# Fitting a Helical Minibinder to a Cyclase

A phenylalanine on a strand of the target, a cyclase, offers its aromatic ring to a binder. Beside it lies a largely helical surface where nonpolar side chains mingle with charged ones. Every structure and outcome here is computed, so even a plausible effect on binding remains an unmeasured prediction.

Target sequence: MRNKVVSAGATTAQLEDNGPVEWTGARYADKPTVEASTWIDADPERVWSLVCDVELMPTLSNELQAVEWVDEATGPRIGARFVGHNRHDAFGEWSTTSQIVSCDEPHEFAWAVGESDNPSAIWRFRLTPRDGGTLLTYWTQMGPGRSGLSRAIDAMPDKEQKIVFVRLREFETAIDKTLAAIKRLAEHGVR

Starting binder, 63 residues: MDEDFDVDEFIDEVAEVYRRFKKENPGENPGPFMMILLSVAEELSEDGLTMEEIMEMFRERLQ

That phenylalanine is target F91, and binder residues M34, M35, L38, M55 and F58 gather around it. The second of the binder's three helices also runs along target A152, I163 and V166, while the first meets target M156. Mutations always refer to the binder, and each mutant is made from, and compared with, the best design so far.

## M1I, N29R, L38I and M55A

Binder M1 rests against target W23, K162 and F165, N29 hydrogen-bonds to the backbone of target F91 and E93, and L38 and M55 both touch F91.

The mutant scores below the starting design. I1 loses target K162, R29 makes neither hydrogen bond, I38 only grazes target F91, and A55 has no steady partner. A looser hold around F91 is a likely cause, although the four effects cannot be separated.

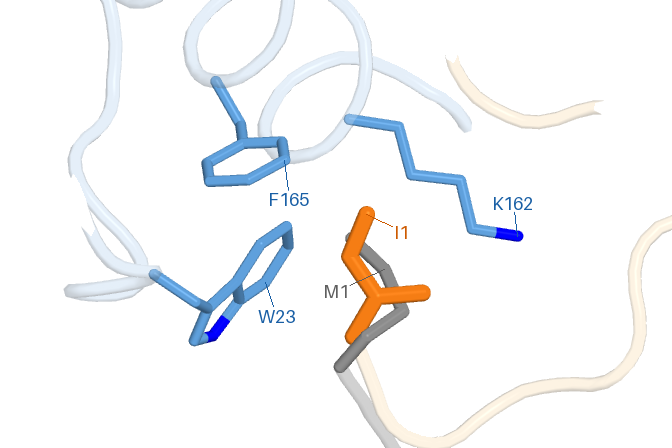
M1I near target W23, K162 and F165, with the old side chain gray, the new one orange and target residues blue. Each close-up shows one of several predicted models, with close polar atoms joined by dashes; the text goes by what most predictions agree on, which may be fewer bonds.

## E3A, Y18R, L37I and L38A

Binder L37 sits against target A152, M156 and I163. L38 contacts target F91, which Y18 merely brushes, and E3 has no lasting contact.

This combination is predicted to be strongly deleterious. The binder can no longer be placed with confidence, so there are no new contacts to interpret. Reshaping one central leucine while truncating its neighbor may undermine both nonpolar patches.

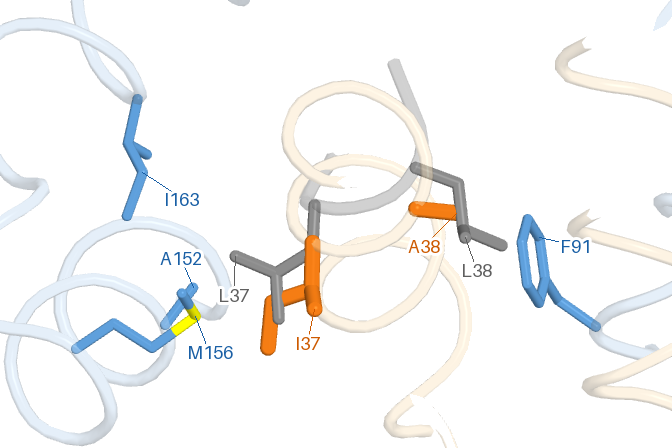
L37I and L38A with target F91, A152, M156 and I163.

## V40I

V40, on the binder's second helix, nestles against target I163 and V166. Isoleucine adds a single carbon.

The mutant scores far below the starting design. I40 touches the same partners, but binder L37 loses target I163. The space probably fits valine closely, so that extra bulk disturbs the packing nearby.

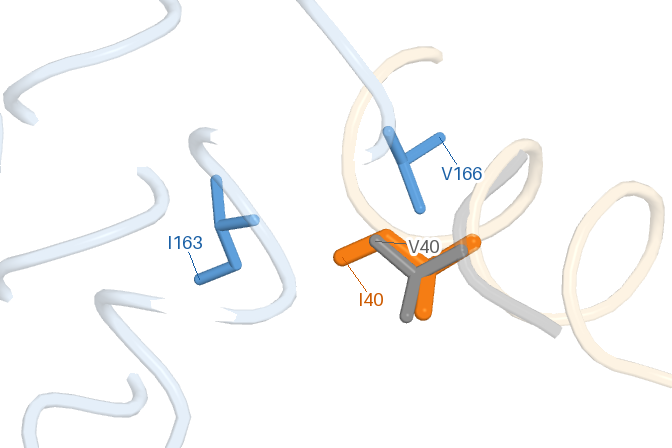
V40I beside target I163 and V166.

## V17F, G31I, M35N and I36E

Binder V17 contacts target A155 and M156, and G31 skims target F91 and W94. M35 lies against target H88 and F91, and I36 against target G148, L149 and A152.

Together, the mutations are predicted to be highly deleterious. F17 shifts to target R151 and A152, and I31 reaches target H88, F91 and W94, but N35 makes only faint contact. E36 meets target R167 and approaches the like charge of target E170. Making two nonpolar interface positions polar may outweigh any added packing.

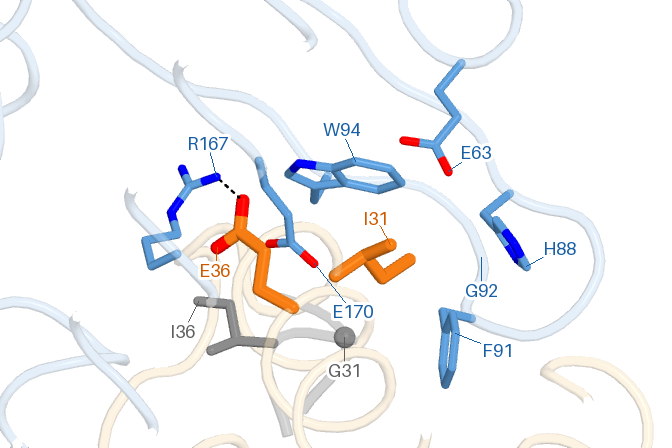
I36E and G31I with target H88, F91, W94, R167 and E170.

## E13M, S39F, V40A and L44V

Binder E13 touches target M156 and forms a salt bridge with target K159, while S39 hydrogen-bonds to target E170. V40 and L44 together cover target K162, I163, F165 and V166.

The result falls far below the starting design, and no reliable arrangement of the complex emerges. Phenylalanine cannot make serine's hydrogen bond, and the smaller residues at 40 and 44 may leave gaps.

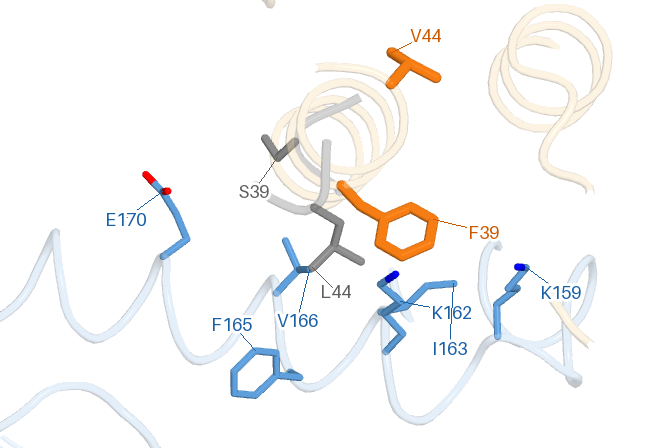
S39F and L44V with target K162, F165, V166 and E170.

## L38K

Binder L38 belongs to the nonpolar cluster around target F91. Lysine offers a longer, positively charged side chain.

This mutation alone is predicted to be strongly deleterious, leaving the binder's placement uncertain. The cluster probably cannot accommodate a charge, which is costly to withdraw from water.

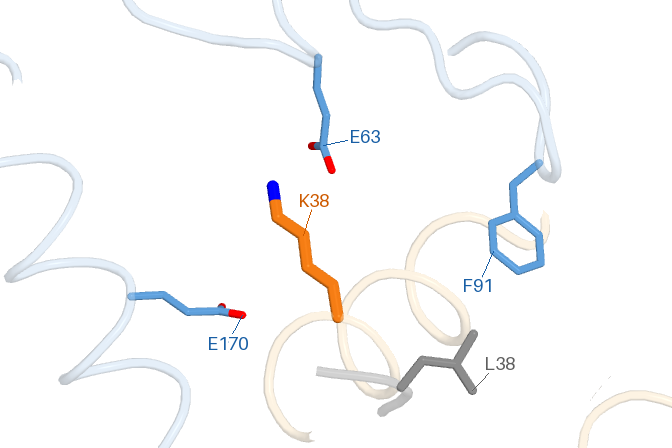
L38K, laid onto the earlier design's pose, with target E63, F91 and E170.

## I36D

Binder I36 lies over target G148, L149 and A152. Aspartate is shorter and acidic.

The mutant scores below the starting design. D36 still touches target L149 and hydrogen-bonds to its backbone, but sits near target E170. Lost packing and charge repulsion apparently cost more than the hydrogen bond returns.

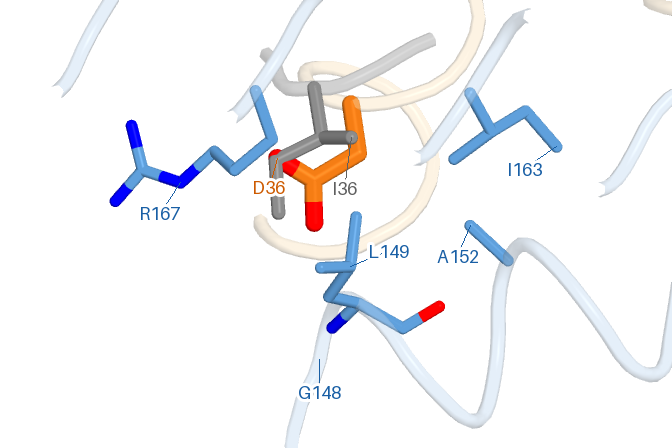
I36D with target G148, L149, A152, I163 and R167.

## V17L

On the binder's first helix, V17 meets target A155 and M156. Leucine extends its nonpolar reach.

The mutation is predicted to be deleterious. L17 keeps both partners and binder F21 settles against target R151, while binder E13 loses target M156. These offsetting changes do not clearly explain the result.

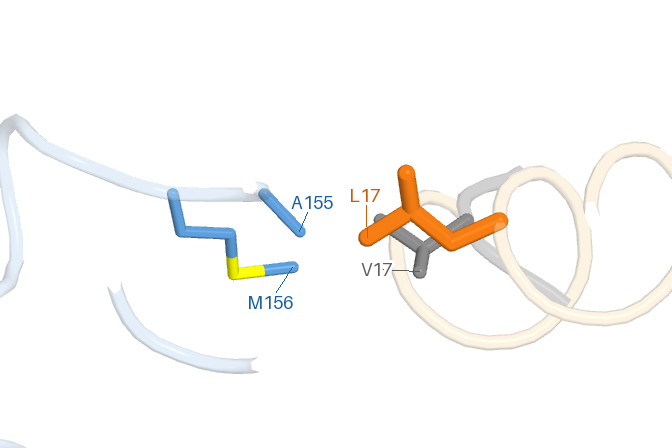
V17L beside target A155 and M156.

## F10L, F21Y, N29S and E43Q

Binder F10 contacts target M156 and K159, F21 grazes target R151, and N29 bonds to the target backbone at F91 and E93. E43 touches target V166 and pairs with the charge of target R169.

This set scores below the starting design. L10 keeps its partners and Y21 leans more firmly on target R151, but S29 loses the bond to target E93 and Q43 gives up the salt bridge. Either polar loss could contribute.

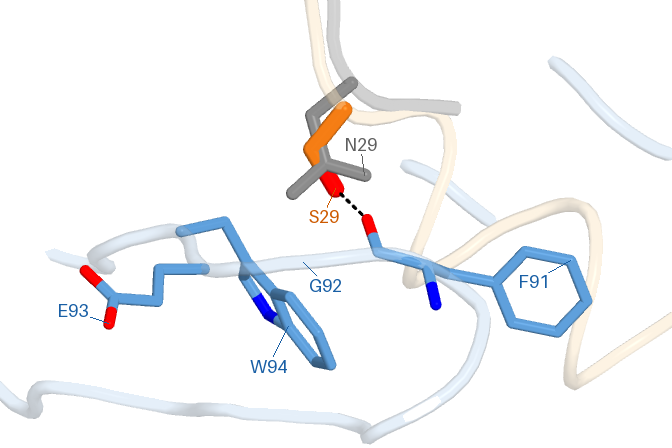
N29S with target F91, G92, E93 and W94.

## F10N

The ring of binder F10 lies against target M156 and K159. Asparagine replaces it with a small amide.

A deleterious effect is predicted. N10 hardly reaches either residue, although binder M55 gains target A90. Methionine and the hydrocarbon stem of lysine likely prefer a broad nonpolar partner.

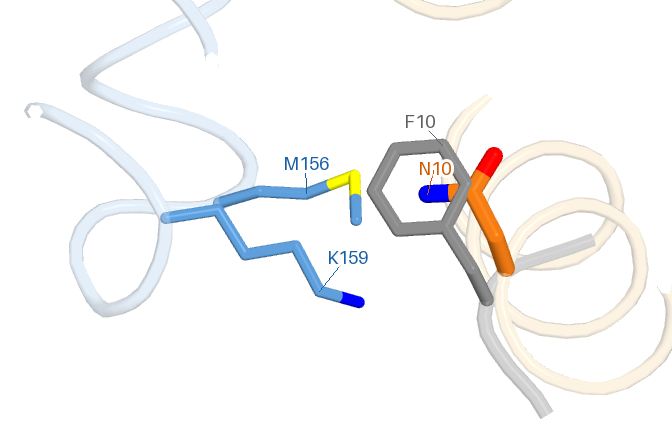
F10N beside target M156 and K159.

## F33M

F33, early in the binder's second helix, contacts target G148, R151 and A152. Methionine exchanges its rigid ring for a flexible nonpolar chain.

The mutation is predicted to be beneficial, and this mutant becomes the best design so far. M33 retains target R151 and A152, while binder V14 now meets target M156 and binder F21 rests on R151. The slimmer side chain may let the first helix settle closer to the target.

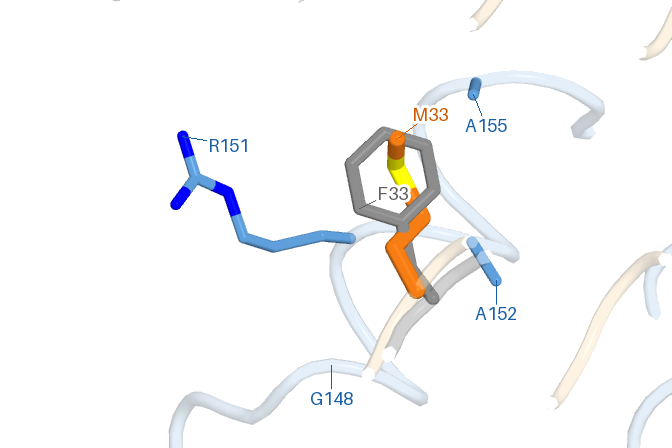
F33M with target G148, R151, A152 and A155.

## E43Y, L44Y, M55L and R59F

Binder E43 touches target V166 and forms a salt bridge with target R169, and L44 contacts target K162 and V166. On the third helix, M55 meets target F91, while R59 has no steady partner.

The mutant scores above the F33M design, so all four mutations are carried forward with F33M. Y43 spreads over target F165, V166 and R169, Y44 and L55 keep their predecessors' partners, and F59 reaches target A90 and F91. Added aromatic packing plausibly outweighs the loss of the salt bridge and of contacts by binder M1 and V14, but no single mutation can be credited.

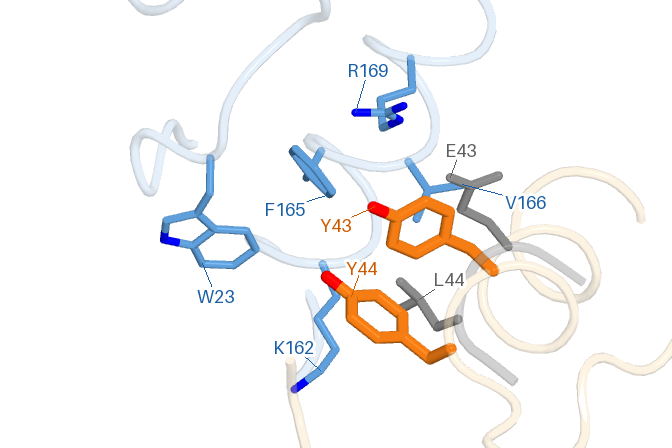
L44Y and E43Y with target W23, K162, F165, V166 and R169.

## Y18S, F21W, M34F and F59Y

Binder Y18 brushes target F91, M34 lies against it, and F59 covers both it and target A90. F21 contacts target R151.

The combination scores below the best design so far. F34 keeps target F91, but S18 and Y59 make no lasting contact. W21 only skims target R151, which also loses a hydrogen bond from binder N25 and a salt bridge from binder E28. Losses at either patch could be responsible.

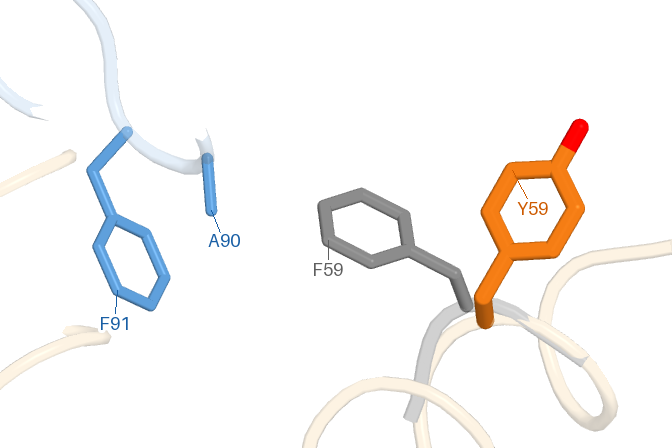
F59Y with target A90 and F91.

## E13D

In the best design so far, binder E13 rests against target M156. Aspartate keeps the charge on a shorter chain.

The mutation is predicted to be roughly neutral and is not kept. D13 scarcely reaches target M156, suggesting that this particular contact contributes little.

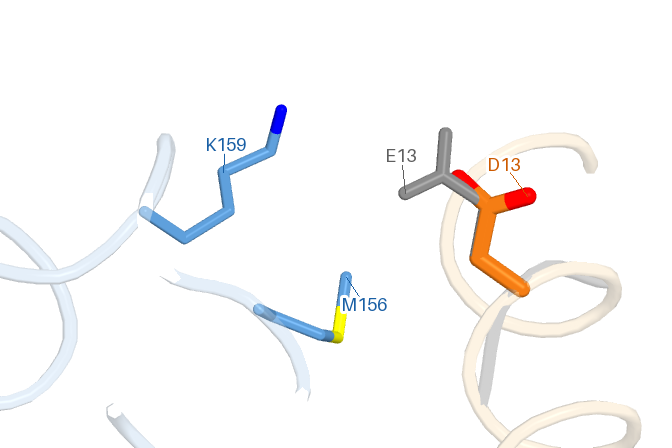
E13D with target M156 and K159.

## L38F

Binder L38 contacts target F91. Phenylalanine is larger but likewise nonpolar.

The mutant scores about level with the best design so far, and leucine stays. F38 touches target F91 and binder N29 gains target W94, but binder L55 and F59 both lose F91. The new ring seems to take over packing that its neighbors already supplied.

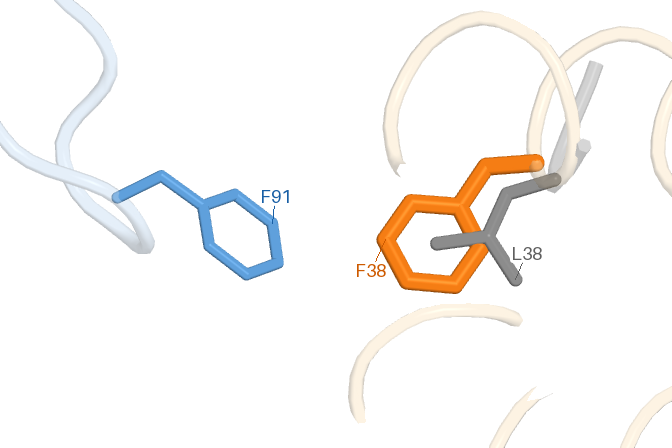
L38F beside target F91.

## N29W, M35T, I36D and L38Y

Binder N29 bonds to the target backbone at F91 and E93. M35 touches target H88 and, like L38, target F91, while I36 contacts target G148, L149, A152 and R167.

These mutations are predicted to be strongly deleterious. W29 trades hydrogen bonds for packing, T35 makes only glancing contact, and Y38 keeps target F91 as binder F59 loses it. D36 bonds to the backbone of target L149 and forms a salt bridge with target R167, yet again lies near target E170. Since I36D was unfavorable alone, it probably shares the blame.

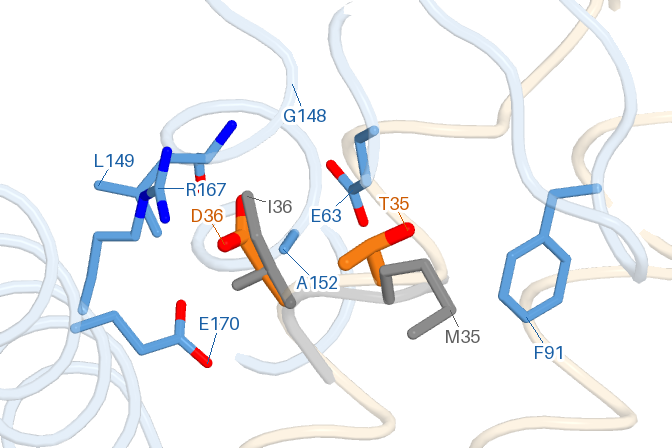
I36D and M35T with target E63, F91, L149, R167 and E170.

## F5R, F21G, L37E and L55A

Binder F5 grazes target K162, F21 rests on target R151, and L55 meets target F91. L37 sits among target A152, M156 and I163.

The mutant scores far below the best design so far. R5 and G21 have no steady partners, A55 makes only light contact, and E37 loses target I163. Placing a charge in that nonpolar patch is a likely penalty, perhaps compounded by the two truncations.

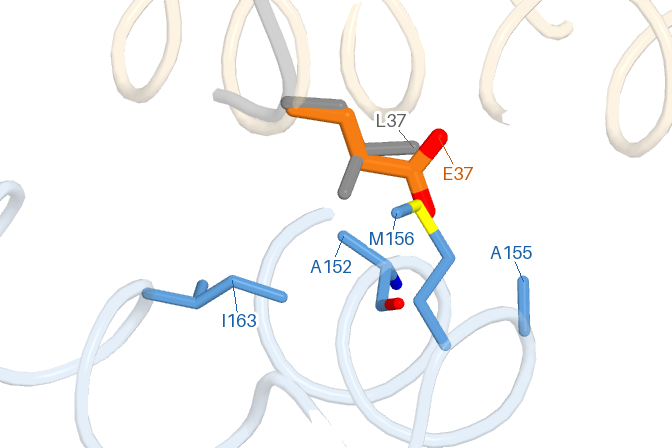
L37E with target A152, A155, M156 and I163.

## The final design: F33M, E43Y, L44Y, M55L and R59F

The best design overall carries these five mutations. It scores far above the starting design, and its interface is predicted with confidence.

Final sequence: MDEDFDVDEFIDEVAEVYRRFKKENPGENPGPMMMILLSVAEYYSEDGLTMEEILEMFFERLQ

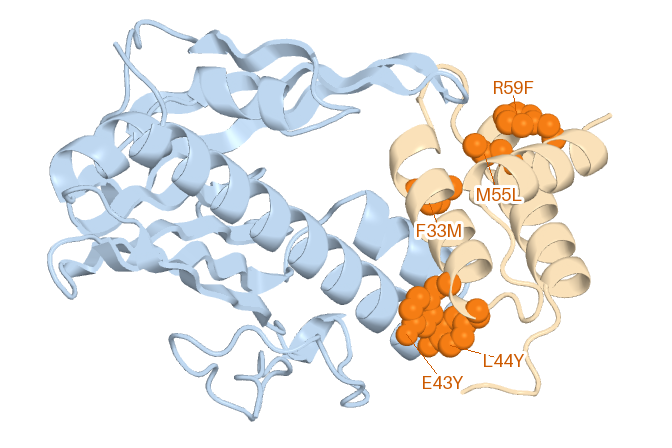
The final complex, with the target pale blue, the binder pale orange and side chains that differ from the start as orange spheres.

## What this target wants from a binder

The predictions favor a closely fitted, largely nonpolar second helix, with binder I36, L37 and V40 covering target L149, A152, M156, I163 and V166. Methionine is preferred to phenylalanine at binder position 33. On the first helix, phenylalanine is preferred to asparagine at 10, and valine to leucine at 17, while position 13 accepts either acidic residue.

Around target F91, the predictions favor a nonpolar collar of binder M34, M35, L38, L55, F58 and F59, with phenylalanine also tolerated at 38. The tyrosines at 43 and 44, near target V166, are supported only as a group with L55 and F59. Hydrogen bonds from binder N29 to the target backbone and from S39 to target E170 persist in the final design, although neither position is tested alone.

The clearest things to avoid, according to the predictions, are lysine at binder position 38, aspartate at 36 near target E170, and extra bulk at 40, where even one added carbon carries a large computed penalty.